Side-chain swaps in a minibinder against a TonB C-terminal domain

The binder covered a largely hydrophobic surface on the TonB C-terminal domain-containing protein of Flavipsychrobacter stenotrophus, spanning one face of a beta sheet, its exposed edge strand and a neighbouring helix. All structures and binding effects described here were computed, and only experiments could confirm them.

Target sequence: MPSPPYDMIQYLSNNITYPEKAHKKGIQGRVAISFIVNNDGSITDVTVVQPVSPDIDAEAVRVISTMPKWRPGRQNGKPVSVIYTQPINFKLN

Starting binder, 79 residues: MNISEEEALEIVRYINETRRRGKGKLSPDKNAKVIESLVRETGSEEIARERDRLLRLAEEKGESREAIVAPFGPSIEIQ

A model of the two together, with the target as the first chain:
């Protein structure tokens, strides 16, 4: 399986900002984002597959799209494309 | 379990609604592979039938790609 050469939880936590408009409205929930980790480790085709709200969805897409290259997945020693789906839960205290 | 069957079915319905409305660049092959991760997590036969339908559509459109599917994982929590 492909993997980032950095702490993904720390990356997302440091780079995601709870959107102000959603925060003021008390909107919370789990957004799920699909993306492709390509043969070269690049991240592409970032798509919402479980929405919460326009602002939360856009922020999740933005941050996933900014992730530095991952180590690619391999099959039989050869790099392969892998499809990932990452849920991100936006919760208010 | 990282997602319930009910939650997974809502994802499947959202994918189908978005595809049918023509919003964005829909990829039946990619969508089938997202749904495959839900099949593996839930064991749902209903969801598996939807995966298979989309795989057939992808083949008809000549879009089938060589890619593997990562497991549907736990949520990352953001406050």
């Amino acid at each position: 399986m492909p993997s980032p050469p950095y702490d993904m939880i720390q990356y997302l936590s440091n780079n995601i900002t709870y959107p102000e408009k959603a925060h003021k409205k008390g909107i919370q929930g789990r957004v799920a984002i699909s993306f492709i980790v390509n043969n070269d480790g690049s991240i592409t085709d970032v798509t919402v597959v479980q929405p919460v709200s326009p602002d939360i969805d856009a922020e999740a897409v933005r941050v996933i799209s900014t992730m530095p290259k991952w180590r690619p997945g391999r099959q039989n020693g050869k790099p392969v494309s892998v499809i990932y789906t990452q849920p991100i839960n936006f919760k208010l205290n | 379990m990282n997602i319930s069957e009910e939650e997974a079915l809502e994802i499947v319905r959202y994918i189908n609604e978005t595809r049918r409305r023509g919003k964005g660049k829909l990829s039946p092959d990619k969508n089938a592979k997202v749904i495959e991760s839900l099949v593996r997590e839930t064991g749902s036969e209903e969801i598996a039938r939807e995966r298979d339908r989309l795989l057939r559509l992808a083949e008809e459109k000549g879009e089938s790609r060589e890619a593997i599917v990562a497991p549907f994982g736990p949520s990352i929590e953001i406050q």

In the starting model, the binder's first helix lay against target R30 and V49 to P51, and its second against target I36 and I83. A long loop and short strand, binder positions 67 to 78, followed the target's edge strand from S81 to K91. Each round was compared with the parent sequence, the best design up to that point.

Round 1 swapped K to R at position 30 and I to V at position 68, following which the binder was predicted to bind about as tightly as the parent sequence. The arginine, in the second helix, kept the lysine's packing on target I36 and I83 but lost its salt bridge to D45 and hydrogen bond to T47. The valine, in the loop, still touched target M1, V80 and V82. Both swaps conserved side-chain character, which may explain the tolerance. Neither was kept.

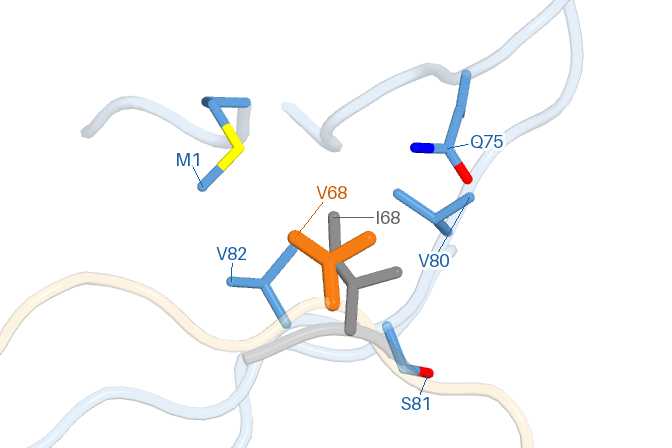
I to V at binder position 68, with the old side chain gray, the new one orange, and target residues including M1, V80 and V82 blue. Each close-up shows one of several predicted models, with close polar atoms joined by dashes; the text counts only contacts that most of the models share.

In round 2, with S to N at position 37 and I to N at position 68 in place, predicted binding fell. Position 37, in the second helix, went from grazing target T85 to making no lasting contact. Binder N68 kept the backbone hydrogen bonds to target S81 and I83 but lost the packing on M1, V80 and V82, suggesting that a polar amide suited this greasy patch poorly. The pair was dropped.

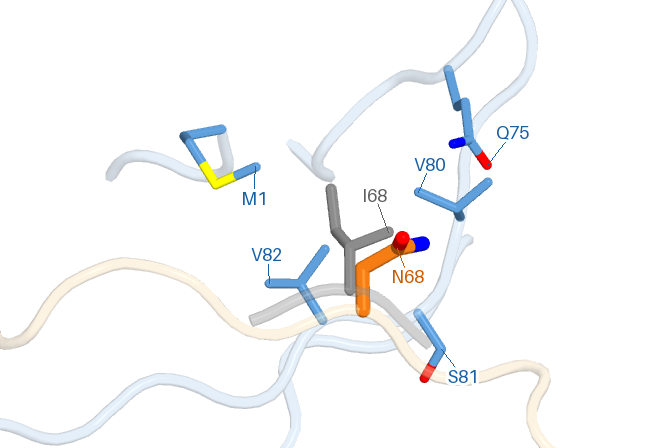
I to N at binder position 68, beside target M1, V80 and V82.

The round 3 variant, I to S at position 78 and Q to L at position 79, showed poorer predicted binding. The serine still bonded to the target backbone and touched F90, but no longer reached I16 as the isoleucine had. The terminal leucine traded a hydrogen bond to target N93 for packing on S13. Reduced hydrophobic cover at the strand's end was a plausible cause, and the parent sequence stood.

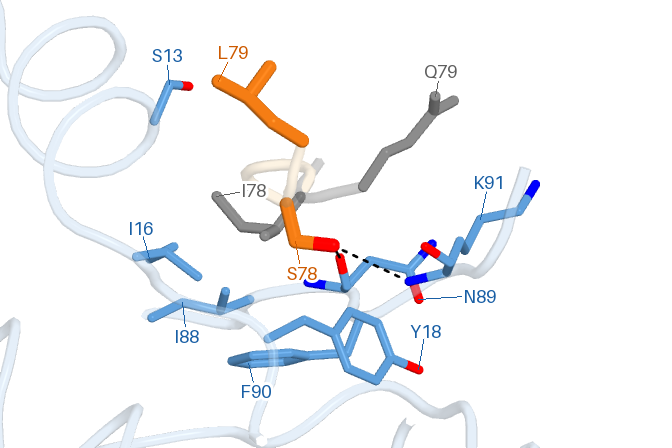
I to S at binder position 78 and Q to L at position 79, near target S13, I16 and F90.

Round 4 made Y to H at position 14 and I to Y at position 76, which, per the model, probably lowered affinity. The histidine, in the first helix, still rested on target V49 and P51 and added a hydrogen bond to the V48 backbone. The tyrosine, in the strand, kept the isoleucine's contacts with target I9, L12 and Q86 and also reached M8. Elsewhere, binder V34 left target V49 and binder F72 left target P87, so the larger ring may have displaced the binder. Both swaps were discarded.

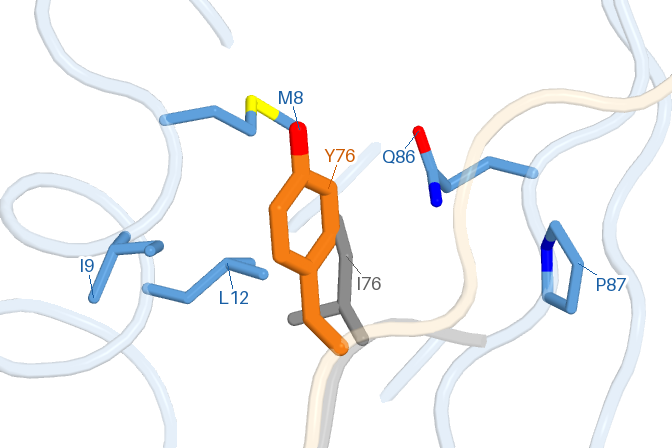
I to Y at binder position 76, against target M8, I9, L12 and Q86.

Round 5 evaluated I to E at position 3 and V to M at position 34, and the result was a far looser predicted binder. Binder I3, in the opening loop, had lain against target R30, and binder V34, in the second helix, against target V49. The variant could not be placed reliably, so its contacts offered no explanation, and it was set aside.

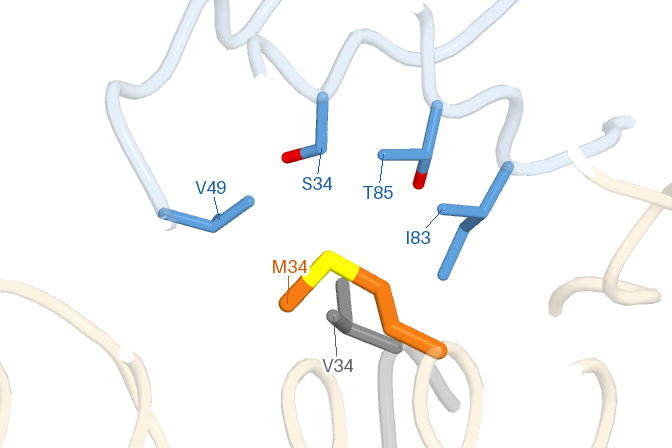
V to M at binder position 34, with target S34, V49, I83 and T85.

Following E to K at position 7 and A to P at position 67 in round 6, the binder was expected to bind far less tightly. Binder E7, in the first helix, had formed a salt bridge with target R30, and binder A67 had sat against target S81 and I83. No dependable complex emerged. Lysine could have repelled the arginine, or proline could have distorted the loop. Neither was retained.

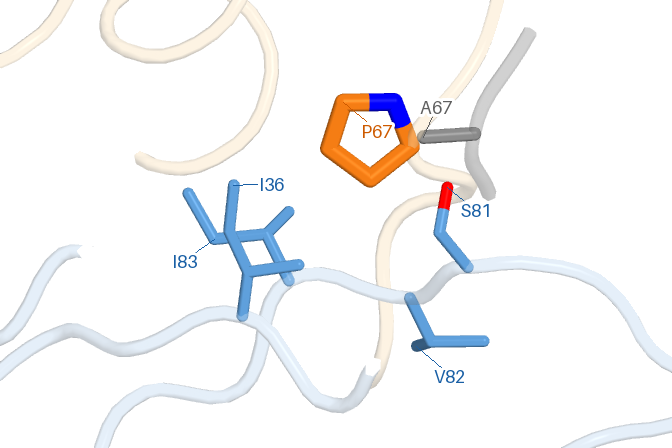
A to P at binder position 67, near target S81, V82 and I83.

In round 7, with E to L at position 7 and A to L at position 67 in place, computed binding fell steeply, again without a trustworthy pose. Leucine could not supply the salt bridge to target R30, and it may have been too large for the alanine's place beside target I83. Because the same positions changed together again, their effects remained inseparable. The parent sequence was unchanged.

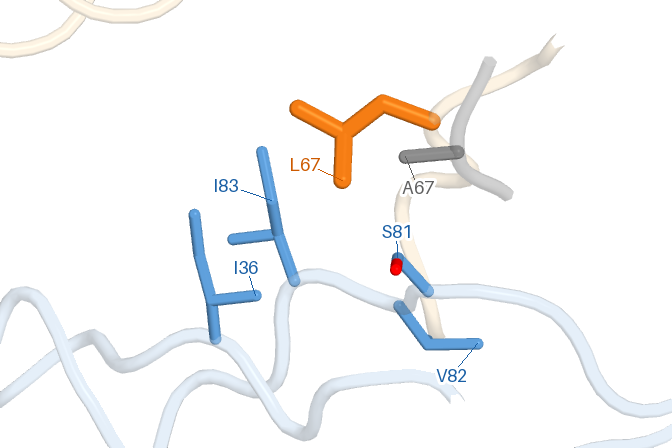
A to L at binder position 67, near target I36, S81 and I83.

The round 8 variant, S to P at position 37 and E to D at position 77, showed weaker predicted binding. The aspartate kept the glutamate's hydrogen bond to target N89 and gained a salt bridge to K91. The proline made no persistent contact and may have disturbed the second helix, while binder F72 and S75 both came away from target P87. The new salt bridge apparently did not compensate, and the pair was dropped.

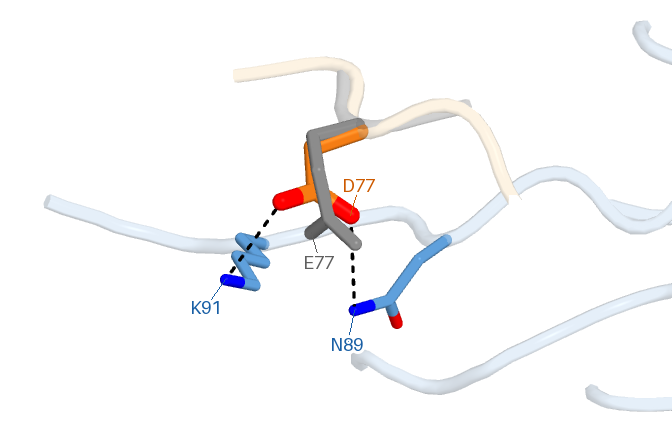
E to D at binder position 77, beside target N89 and K91.

Round 9 made A to T at position 67 and I to V at position 76, which, per the model, probably boosted affinity. The threonine packed on target V82 and I83 rather than S81 and I83. The valine kept target I9 and L12 and exchanged Q86 for S13 and I88. Binder G73 gained a backbone hydrogen bond to target T85 and binder I78 reached target Y18, although binder K30 lost its salt bridge. Compact, beta-branched residues may have seated the segment better, but neither swap could be credited alone. This variant became the parent sequence.

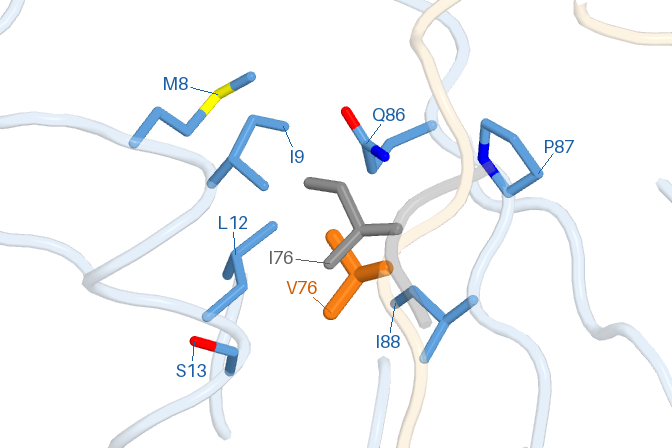
I to V at binder position 76, among target I9, L12, S13 and I88.

Round 10 evaluated Y to I at position 14 and E to S at position 77, yielding a much looser predicted binder with no reliable placement. Binder Y14 had covered target V49 and P51, and binder E77 had hydrogen-bonded to target N89. Losing a flat ring against the proline, or the glutamate's reach, could have mattered. Neither swap was kept.

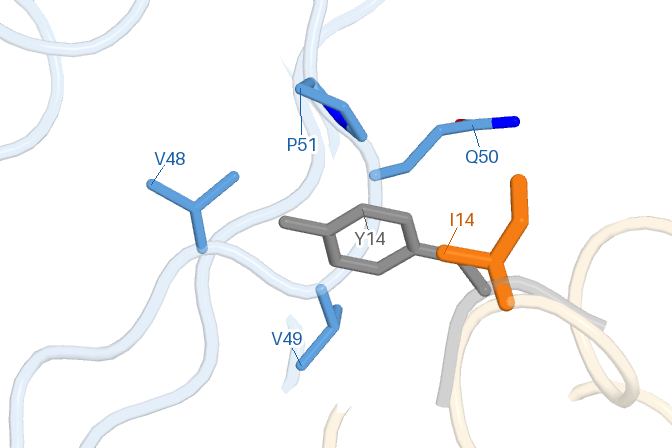
Y to I at binder position 14, laid onto the earlier design's pose beside target V49 and P51.

Following I to F at position 11 and L to W at position 26 in round 11, the binder was predicted to bind far less tightly. Binder I11, in the first helix, had packed on target V49 and Q50, and binder L26, in a loop, on target T47. The larger aromatics may have crowded these sites, though no credible pose was available to show it. The variant was discarded.

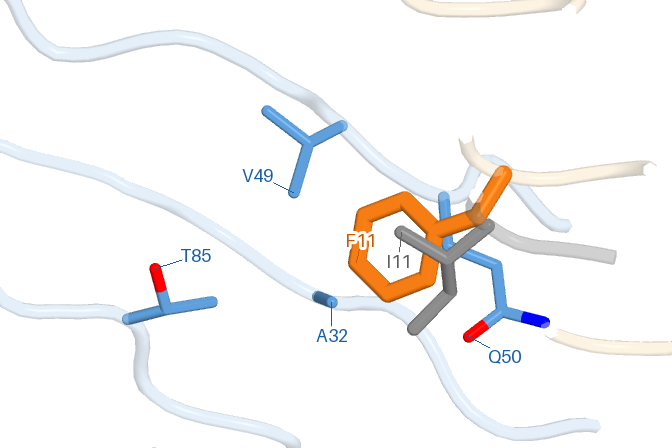
I to F at binder position 11, with target A32, V49, Q50 and T85.

In round 12, with I to Y at position 68 and Q to G at position 79 in place, modelled binding fell sharply. The tyrosine kept the backbone hydrogen bonds but left target M1 and V80 for Q75, suggesting that the ring did not fit the hydrophobic patch. The glycine lost the glutamine's hydrogen bond to target N93 and only brushed the surface. The parent sequence stood.

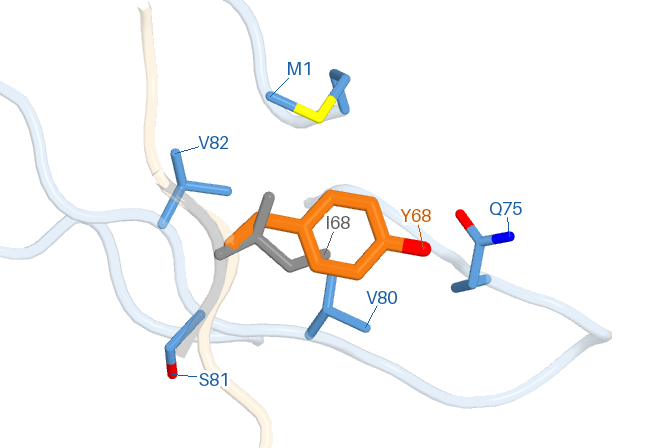
I to Y at binder position 68, near target M1, Q75 and V80.

The round 13 variant, I to L at position 68 and F to Y at position 72, showed better predicted binding. The leucine packed on target V80 and V82 instead of M1 and V80, with the backbone pairing intact. The tyrosine, further along the loop, lay on target T85 and P87 as the phenylalanine had. Binder K30 also regained target I83. These modest shifts did not reveal which swap helped, and both entered the parent sequence.

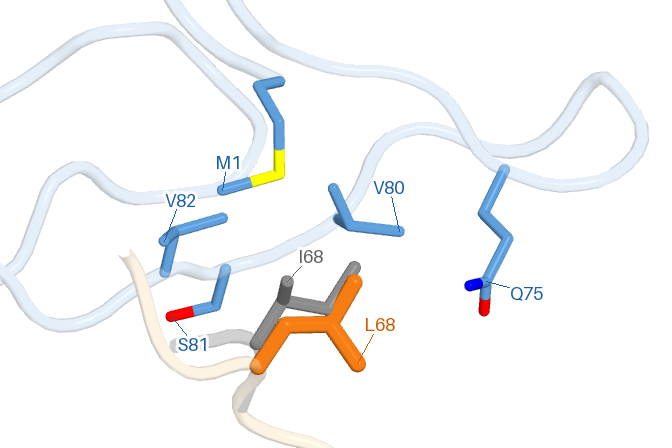
I to L at binder position 68, beside target V80 and V82.

Round 14 made K to F at position 30 and I to E at position 78, which, per the model, probably lowered affinity. The phenylalanine kept the lysine's contacts with target I36 and I83 and added S34, but removed a positive charge. The glutamate still touched target I16, Y18 and F90 but lost I88. Placing a carboxylate among these largely nonpolar residues was plausibly costly. Neither swap was retained.

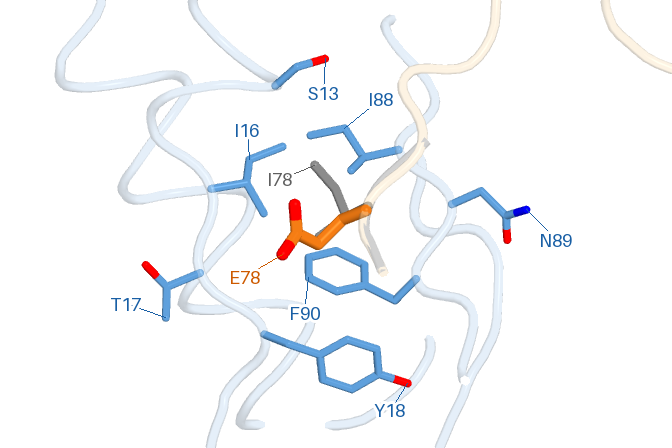
I to E at binder position 78, among target I16, Y18, I88 and F90.

Round 15 evaluated V to P at position 69 and S to T at position 75, and the result was predicted to be about as tight a binder as the parent sequence. Loop position 69 only skimmed target M1, V82 and I83 with either residue. The threonine kept the serine's contact with target P87, added N89 and hydrogen-bonded to R30. These additions brought no clear benefit, so the pair was not adopted.

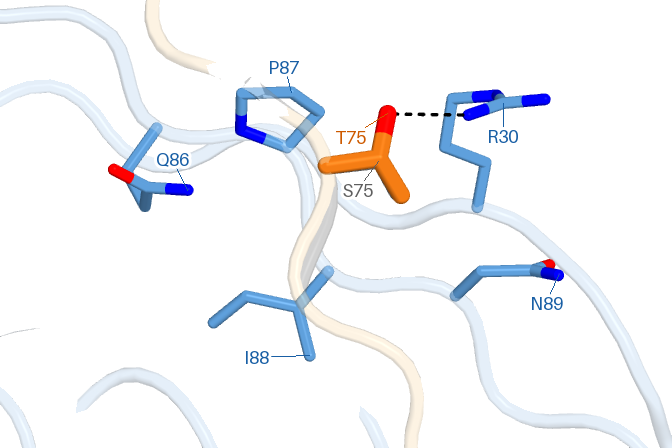
S to T at binder position 75, with target R30, P87 and N89.

Following Y to H at position 14 and K to E at position 30 in round 16, the binder was expected to bind far less tightly, and its placement was uncertain. The tyrosine had rested on target V49 and P51, and the lysine on target I36 and I83. Since binder K30 had paired with target D45 in the starting design, a glutamate there may have met repulsion. The variant was dropped.

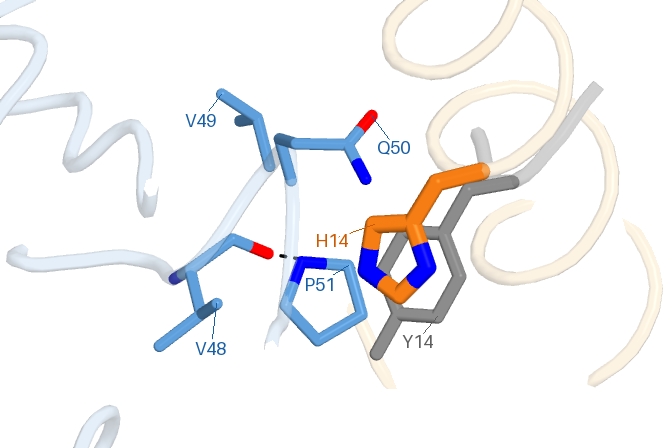
Y to H at binder position 14, near target V49 and P51.

In round 17, with Y to H at position 14 and S to T at position 75 in place, predicted binding stayed about level. The histidine preserved the packing on target V49 and P51. The threonine again hydrogen-bonded to target R30, this time touching N89 in place of P87. The tolerance of histidine pointed to binder E30 as the likelier problem in round 16 and, more tentatively, to binder Y76 in round 4. Neither swap was kept.

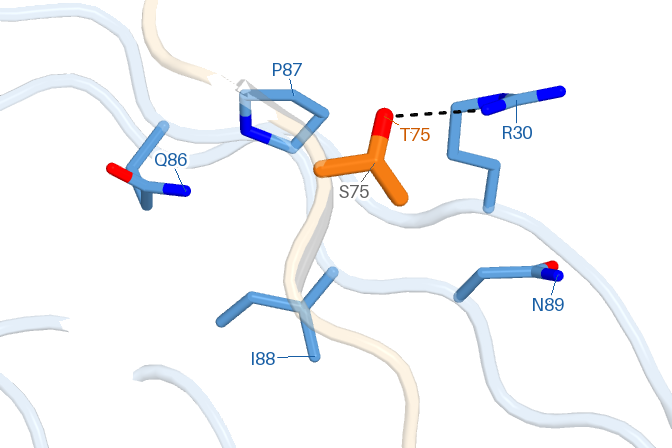
S to T at binder position 75, beside target R30, P87 and N89.

The best design overall came from round 13, with a confidently modelled interface and better predicted binding than the start. It carried A to T at position 67, I to L at position 68, F to Y at position 72 and I to V at position 76.

Final binder: MNISEEEALEIVRYINETRRRGKGKLSPDKNAKVIESLVRETGSEEIARERDRLLRLAEEKGESRETLVAPYGPSVEIQ

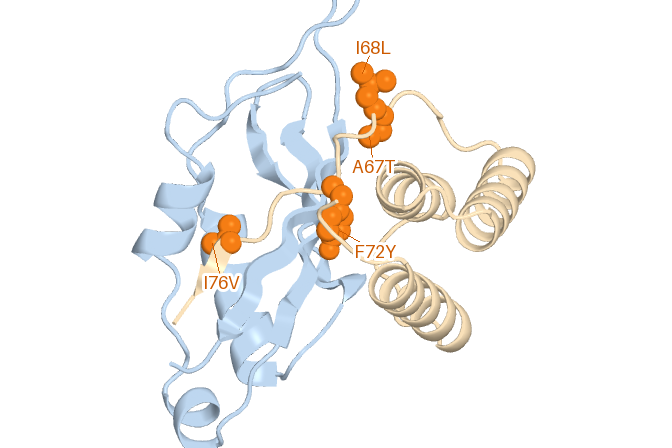
The whole final complex, with the target pale blue, the binder pale orange and the side chains that differ from the start as orange spheres.

The predictions favored a binder whose backbone paired with the target's edge strand from S81 to K91, supported by modestly sized side chains. These were threonine at binder position 67 against target V82 and I83, leucine at 68 against V80 and V82, valine at 76 against I9, L12 and I88, and isoleucine at 78 against I16, Y18 and F90. An aromatic at binder position 72 covered target T85 and P87. On the helices, the predictions favored keeping glutamate at binder position 7 opposite target R30, isoleucine at 11 and a flat ring at 14 over target V49 to P51, and lysine or arginine at 30.

Although every swap was tested as part of a pair, the predictions argued against polar residues at binder positions 68 and 78, large aromatics at 11, 26, 68 and 76, a negative charge at 30, and proline at 37 or 67. An added hydrogen bond or salt bridge was not enough to improve predicted binding, which appeared to depend more on close hydrophobic fit along the paired strand.